The target is TsaE, a bacterial tRNA threonylcarbamoyladenosine biosynthesis protein: MPSFISQSSRETTKLGESLAHDFVGGEVLALIGDLGAGKTCLSQGIAKGLGIKKIISSPTFVVMKVYNLKDKPGIKKFCHIDAYRLNSAEDLVAIGALDYLNRADTVTVVEWAEKIKDIWPKDTILIDIKHQTENSRKINIKKGKIKKG

The starting design is a 92-residue minibinder: GRVRAFYIRTPAELRRKSRRLLRAVERAGDPELYAKLAEALRGIAENVRARSKETDVYGWLIYSPRGVVAVNLKREGDRYRLRYRYFRKPPQ

Predicted structure:
């Protein structure tokens, strides 16, 4: 189980970029951590590593965006979900999110994935980001279910 | 809430074909959801007008204490498919 220490938002973004270089398609990444822990920085790094040049944002009411990828072999789409405002798995079903969680040509990143239980694929990559200091984070990466008892 | 869907090419078509949803929210007596839905529809109209090729699909979730509207907008060639569900609770 890899564990990383990040000393800045820039390092967190670079980790995301590095992770994305190893993707083959079908990955679902569940980003877990408190507000301000760096989930968005990691998401932006992943997007950048997949060739997306625009800054990812989540405007009011938009909770899912699916981007086309033109130059990444085997990976045609990037799906970004911000679950902060979600109340249930039914919300994800209603917006069509399940269409992207089981596709070999898609990489999906979910911020605040711990808000919703029992919907993420079994081989979901969990990325837990915890504060260590004001500017440093401990980032743990593993496969599994959210909130194992 | 049933999934409903329609195709649009223009913001004017969006306004016309979304009237059923707006009336359903109005009949439910949910002015907060109505106002938020109207705002979301303006954003959807901007996406339809812009015809961005970089973003394939958007998902919206609009909440009030009495209802939820979920919207999926997918670009399909020269048109968009809009799917939606409206969840409401009966009056107590």
């Amino acid at each position: 189980m890899p564990s990383f220490i990040s000393q800045s938002s820039r390092e967190t973004t670079k980790l995301g970029e590095s992770l994305a270089h190893d993707f083959v398609g079908g990955e679902v990444l569940a980003l877990i951590g408190d507000l301000g822990a760096g989930k968005t920085c990691l998401s932006q790094g992943i997007a950048k590593g997949l060739g997306i040049k625009k800054i990812i944002s989540s405007p009011t009411f938009v909770v899912m965006k699916v981007y086309n990828l033109k130059d990444k072999p085997g990976i045609k789409k990037f799906c970004h979900i911000d679950a902060y405002r979600l109340n249930s798995a039914e919300d994800l079903v209603a917006i069509g999110a399940l269409d992207y969680l089981n596709r070999a040509d898609t990489v999906t990143v979910v911020e605040w994935a711990e808000k919703i239980k029992d919907i993420w694929p079994k081989d979901t990559i969990l990325i837990d980001i915890k504060h260590q200091t004001e500017n440093s984070r401990k980032i743990n990466i593993k496969k599994g279910k959210i909130k194992k008892g | 809430g049933r999934v409903r869907a329609f195709y649009i090419r223009t913001p004017a078509e969006l306004r016309r074909k979304s009237r059923r949803l707006l009336r359903a929210v109005e009949r439910a007596g949910d002015p907060e959801l109505y106002a938020k839905l109207a705002e979301a529809l303006r954003g959807i109209a901007e996406n339809v007008r812009a015809r961005s090729k970089e973003t394939d699909v958007y998902g919206w979730l609009i909440y009030s204490p009495r209802g939820v509207v979920a919207v999926n907008l997918k670009r399909e060639g020269d048109r968009y498919r809009l799917r939606y569900r409206y969840f409401r609770k009966p009056p107590q």

The binder's second strand pairs, backbone to backbone, with the target stretch from Phe61 to Asn68. A binder helix also rests against target Phe61, while the third and fourth strands face a target helix carrying Glu90, Asp91, Ala94 and Ile95. However believable they look, all structures and binding effects here are computed, not measured. Each mutant is made from, and compared with, the best design so far, called the template.

True or false: G59N with A70I weakens predicted binding. True, and by a wide margin. In the template, binder Gly59 makes backbone hydrogen bonds with target Val63 and Met64, and binder Ala70, on the third strand, touches target Ala94. The mutant cannot be placed reliably on the target, so there are no new contacts to explain the loss, and neither mutation can be blamed alone.

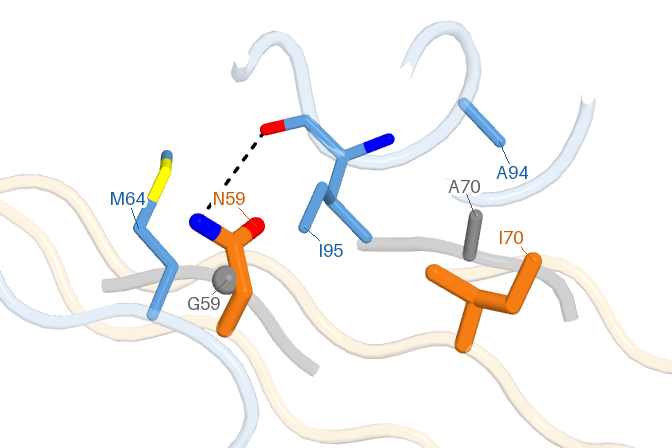
G59N and A70I near target Met64, Ala94 and Ile95, with old side chains gray, new ones orange and target residues blue. The close-ups each come from a single predicted structure, whose polar contacts are dashed; some don't hold up in repeat predictions, and the text doesn't count them.

Would you call G59W a gain or a loss for binding? A large predicted loss. Tryptophan keeps the backbone bonds and reaches target Met64 and Ile95. However, binder Ala70 leaves target Ala94, and binder Asn72 loses its hydrogen bond to the backbone of target Ile95. The double ring may wedge the third strand away from the target helix.

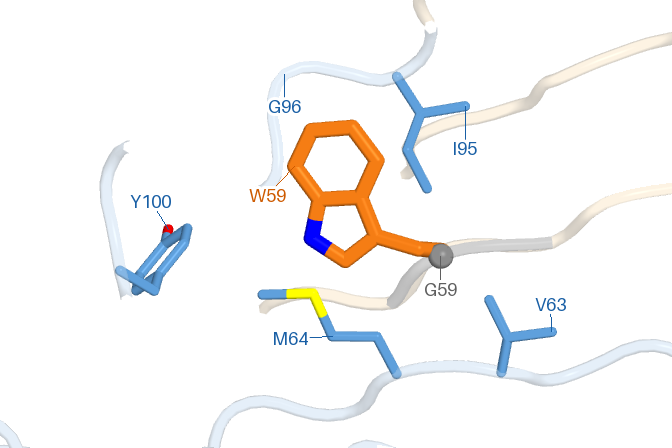
G59W with target Val63, Met64, Ile95, Gly96 and Tyr100.

Is G59F a gain-of-affinity mutation? No, predicted affinity is about unchanged, and the template keeps glycine. Phenylalanine lies against target Met64, Ile95, Gly96, Ala97 and Tyr100 and, unlike tryptophan, spares the bond from binder Asn72. Binder Ala70 shifts from target Ala94 to Ile95, and binder Lys53 loses its bond to target Asn68. Such adjustments may offset the added packing.

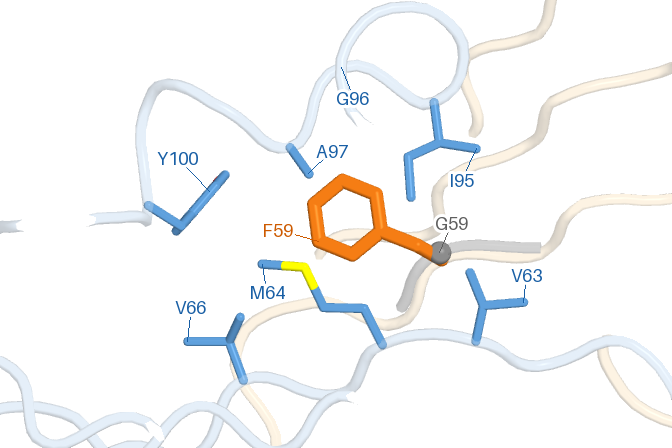
G59F among target Met64, Ile95, Gly96, Ala97 and Tyr100.

Is E54P expected to enhance affinity or reduce it? To reduce it. Binder Glu54, in the loop before the second strand, forms a salt bridge with target Lys54. Proline preserves the backbone bond to target Asn68 but has no charge to offer. The links from binder Lys53 to target Asn68 and binder Asp56 to target Lys77 also go, suggesting that the rigid ring disturbs its neighbors.

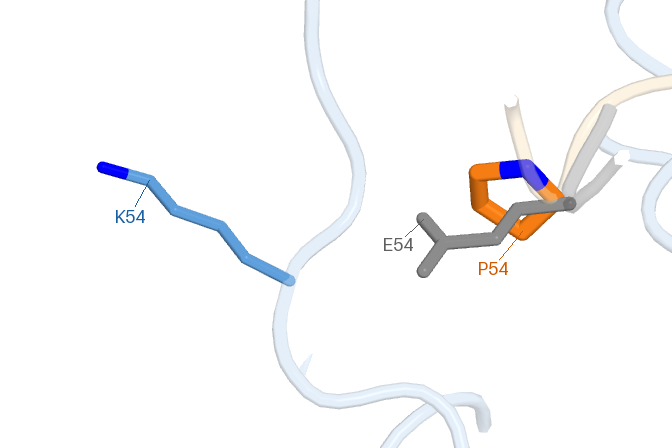
E54P beside target Lys54.

Weaker or stronger: the binder with F87R? Stronger, by prediction, and this mutant becomes the template. On the fourth strand, phenylalanine touches only target Ala94. Arginine instead forms salt bridges with target Glu90 and Asp91, and binder Arg85 settles against Glu90 too. A polar side chain probably suits this acidic patch better than an oily ring does.

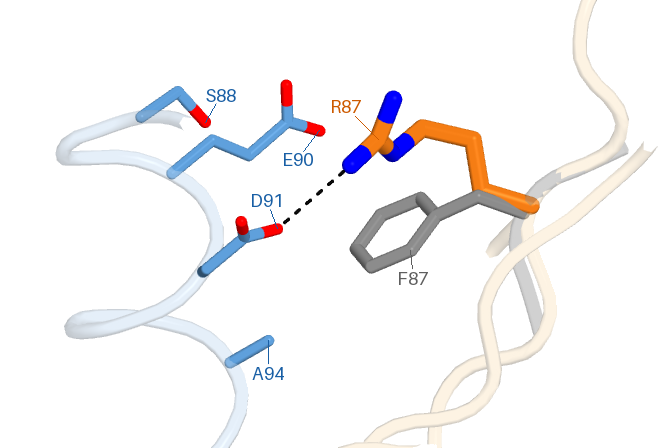
F87R with target Ser88, Glu90, Asp91 and Ala94.

Hypothetically, would D56P make binding worse or better? Worse, as modelled. Binder Asp56, on the second strand, has a backbone hydrogen bond with target Val66 and a salt bridge with target Lys77. Proline loses both and leans on target Tyr67 and Asn68. Lacking both a charge and a backbone NH, it seems ill equipped for this end of the pairing.

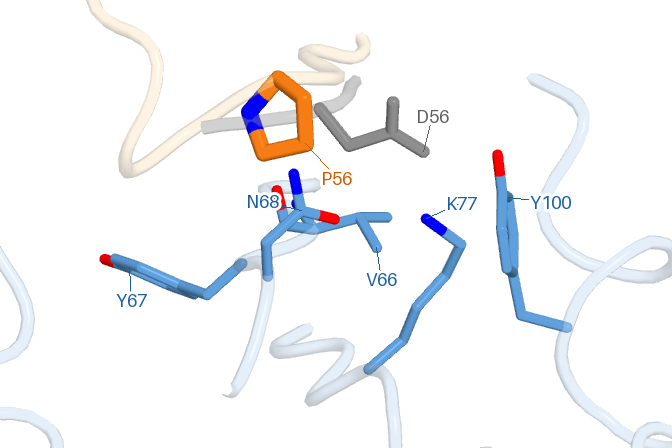
D56P with target Val66, Tyr67, Asn68 and Lys77.

True or false: R87Q weakens the binder's hold. False; predicted binding barely shifts, and arginine stays. Glutamine gives up both salt bridges and only grazes target Glu90. The earlier gain at this position may therefore owe more to replacing phenylalanine with something polar than to pairing charges.

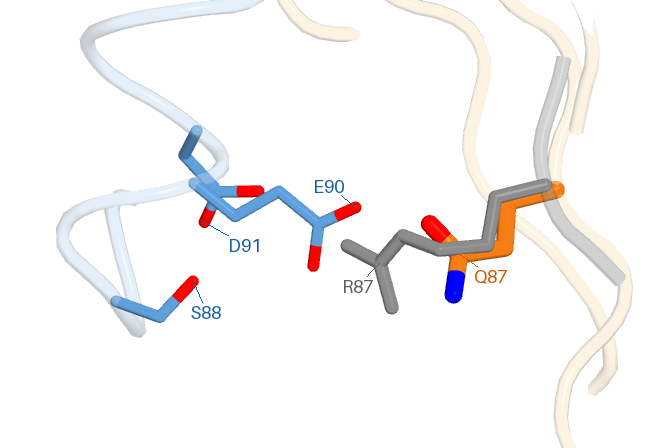
R87Q near target Ser88, Glu90 and Asp91.

In your view, is I62L a gain or a loss? Seemingly neither: the prediction is a wash, so isoleucine remains. Both side chains rest on target Phe61 from the second strand, and a little extra packing by binder Tyr58 and Leu61 brings no clear benefit. Either hydrophobic shape appears to serve.

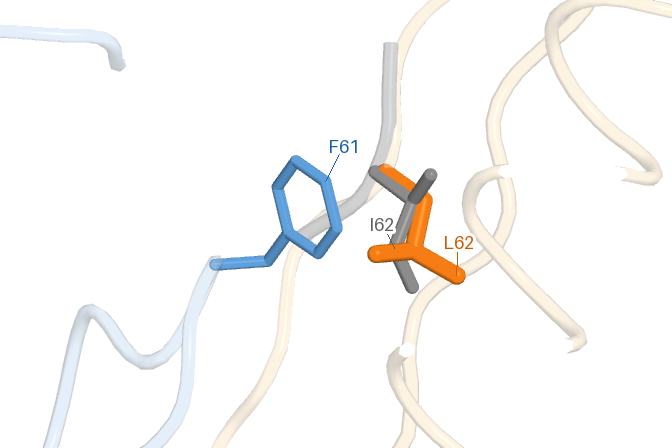
I62L next to target Phe61.

Does Y58R bring a gain in affinity? No, computed affinity stays about level, and the template keeps tyrosine. Arginine lies along target Lys65 as tyrosine does, despite the like charges. Its long carbon stem may be enough to stand in for the ring at this second-strand position.

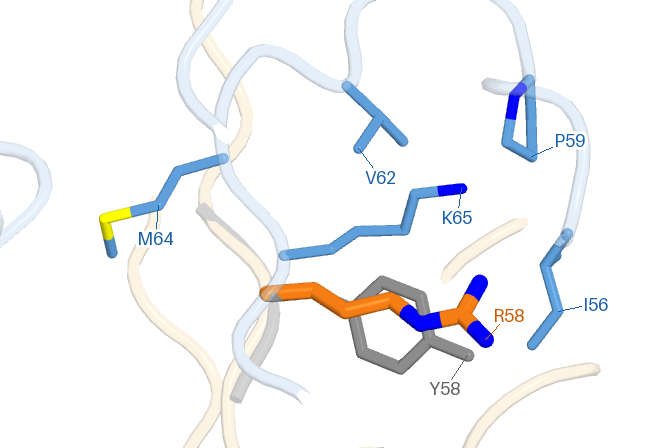
Y58R with target Ile56, Pro59, Val62, Met64 and Lys65.

Is A70H with V71I expected to be affinity-enhancing or affinity-reducing? Enhancing, and both mutations enter the template. Where alanine meets only target Ala94, histidine hydrogen-bonds to target Asp91 and fits against Asp91, Ala94 and Ile95. Binder Val71 just brushes target Ile95, and isoleucine there makes no lasting contact with the target. Meanwhile, binder Arg87 gives up its bridge to Asp91. Histidine looks the likelier contributor, but the two mutations are not tested separately.

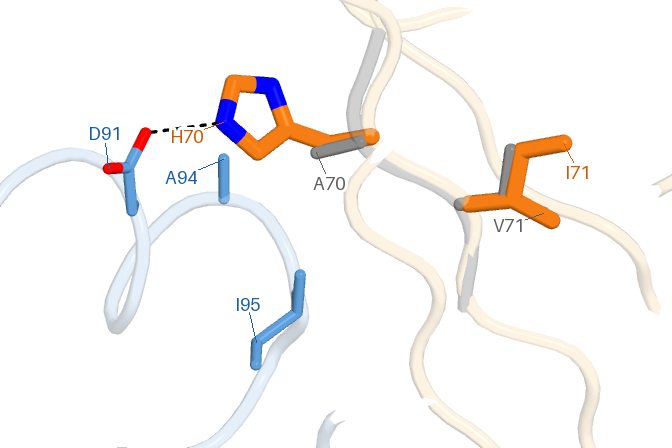
A70H and V71I with target Asp91, Ala94 and Ile95.

Weaker or stronger: the E39P mutant? Predicted to be weaker. In the current template, Glu39 on the binder's second helix hydrogen-bonds to target Thr60 and lies against Thr60 and Phe61. Proline retains only a glancing contact with Phe61. It also tends to disrupt helices, which may add to the cost.

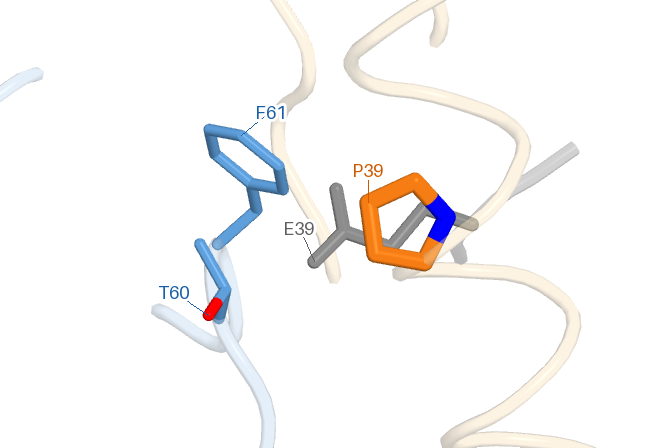
E39P beside target Thr60 and Phe61.

Would H70R, hypothetically, make this a worse binder or a better one? Far worse, in the prediction. Arginine forms a salt bridge with target Asp91 and still touches Ala94, but loses histidine's contact with target Ile95. The position seems to favor a compact ring that can bond and pack at once, and an opposite charge is apparently no substitute for that fit.

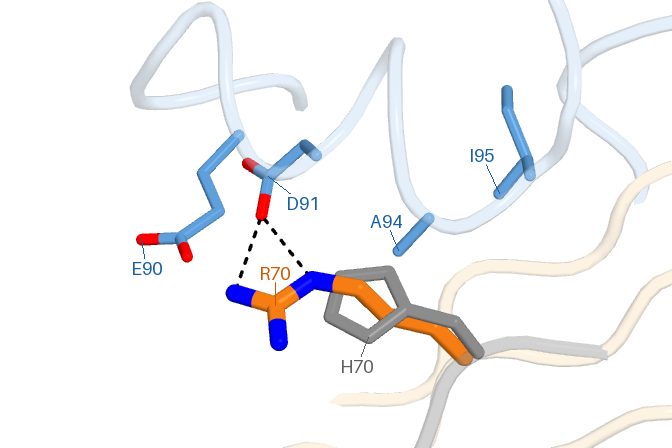
H70R with target Glu90, Asp91, Ala94 and Ile95.

True or false: R85Y with K89S makes a weaker binder. True, predicted binding weakens. Binder Arg85, on the fourth strand, now has a salt bridge with target Glu90, a residue that tyrosine hardly reaches. In the following loop, binder Lys89 skims target Asn87, while serine has no stable contact. The lost bridge is the more plausible cause, though the paired mutations leave that unproven.

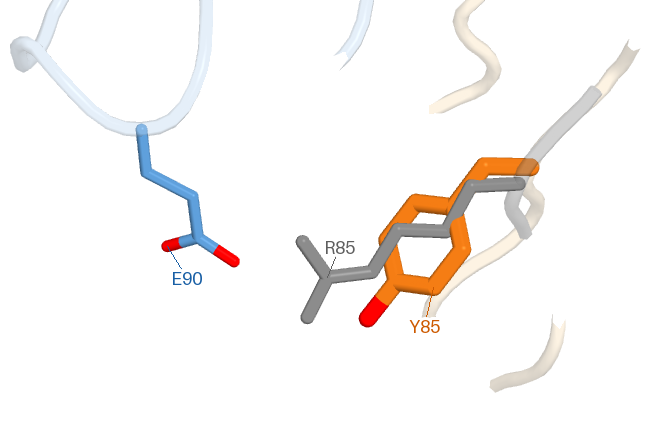
R85Y beside target Glu90.

Would you judge K36I with L61Q a gain or a loss? A heavy loss in modelled binding. On the binder's second helix, isoleucine touches target Phe61 as lysine does. On the second strand, binder Leu61 nestles among target Val63, Arg85, Leu86 and Asp91. Glutamine keeps the strand pairing and adds a hydrogen bond to the backbone of target Arg85, but of that packing only Leu86 remains. A polar group in place of a well-packed leucine probably hurts, although K36I may share the blame.

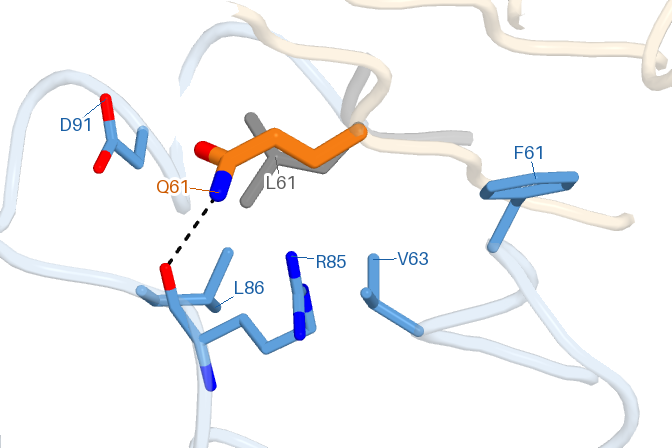
L61Q among target Phe61, Val63, Arg85, Leu86 and Asp91.

Is T55V a gain-of-affinity mutation? Yes, predicted affinity improves, and valine joins the template. Threonine, in the loop just before the second strand, contacts target Lys65. Valine keeps that contact and adds target Tyr67, while farther along binder Tyr63 gains packing against target Asp91. Trading a hydroxyl for a methyl preserves the shape and likely offers the Tyr67 ring a better nonpolar surface.

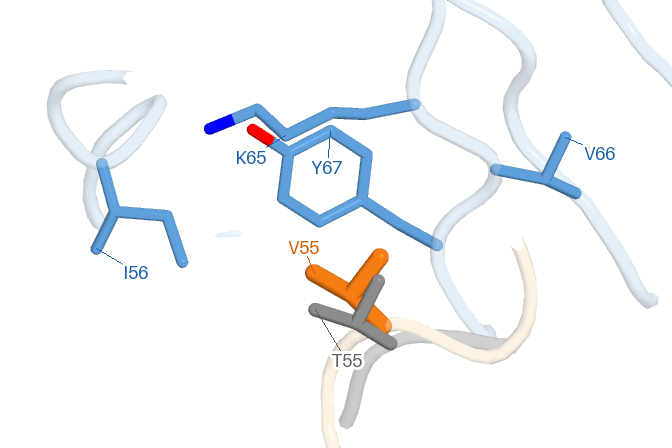
T55V with target Ile56, Lys65, Val66 and Tyr67.

Should we expect Y58F to raise affinity or lower it? Neither, by prediction, so tyrosine stays. Phenylalanine holds on to target Lys65 but not Val62. Elsewhere, binder Glu54 gains a salt bridge with target Lys54, while binder Glu39 lets go of target Thr60. Together with Y58R, this suggests that the tyrosine hydroxyl is dispensable.

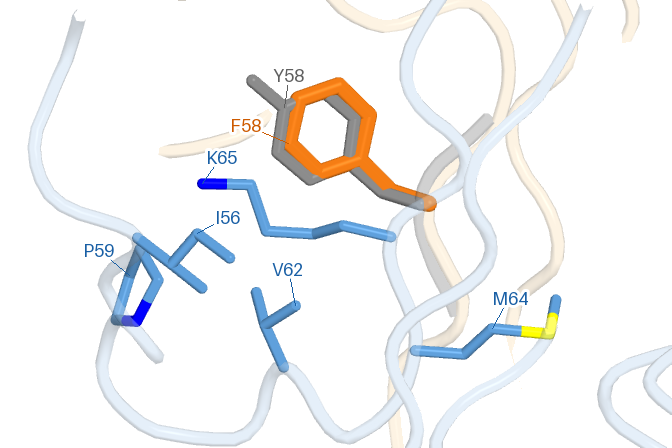
Y58F with target Ile56, Pro59, Val62, Met64 and Lys65.

Weaker or stronger: the binder carrying G59V? Weaker, as computed. Valine keeps the backbone bonds and adds contacts with target Met64 and Ile95, but binder Tyr63 loses its hold on target Asn87 and its packing against Asp91. Size alone cannot explain this, since phenylalanine is tolerated. Branching so close to the backbone may nudge the strand out of position.

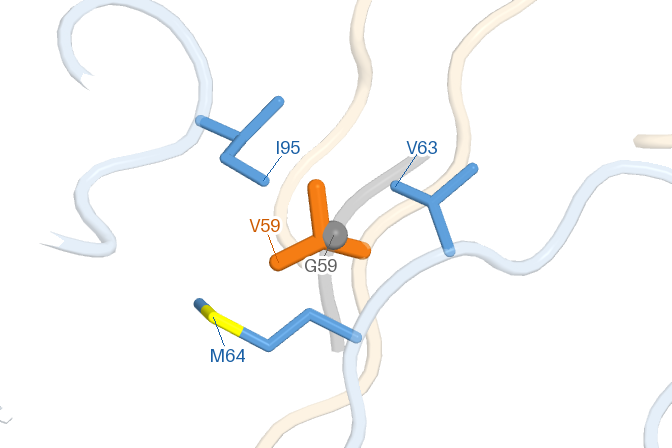
G59V near target Val63, Met64 and Ile95.

The best design overall carries T55V, A70H, V71I and F87R, and is predicted to bind far better than the start: GRVRAFYIRTPAELRRKSRRLLRAVERAGDPELYAKLAEALRGIAENVRARSKEVDVYGWLIYSPRGVVHINLKREGDRYRLRYRYRRKPPQ

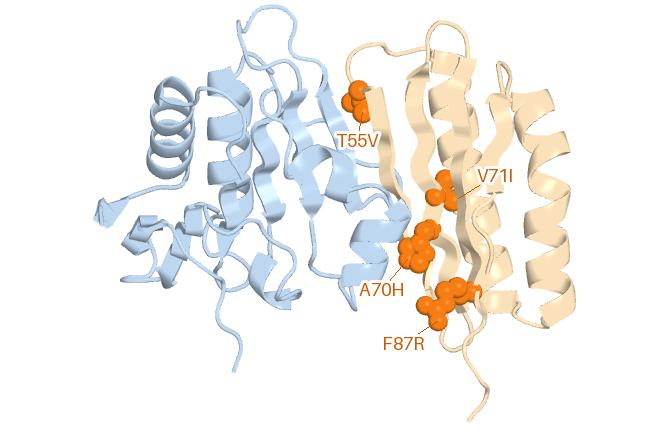
The final complex, with the target pale blue, the binder pale orange and side chains that differ from the start as orange spheres.

The predictions favor a binder built around an intact backbone pairing, running from binder Glu54 to Leu61 against target Asn68 to Phe61. At one end, they favor acidic residues at binder positions 54 and 56, near target Lys54 and Lys77, and a small hydrophobic side chain at 55 against target Tyr67. At the other, the best design keeps a well-packed leucine at 61 and a tyrosine at 63 that bonds to target Asn87 and Asp91. Binder Lys36, Glu39, Trp60 and Ile62 gather around target Phe61.

Facing the target helix, the favored side chains are histidine at binder position 70, tested only alongside Ile71, arginine at 85 to pair with target Glu90, and something polar at 87, with binder Asn72 bonding to the backbone of target Ile95. There is some freedom at binder positions 58 and 62. Glycine is enough at 59, where phenylalanine is tolerated but adds no clear benefit.

The predictions argue against proline at binder positions 39, 54 and 56, tryptophan or valine at 59, arginine at 70 and probably glutamine at 61. On this target, a new contact often fails to pay for the ones it displaces.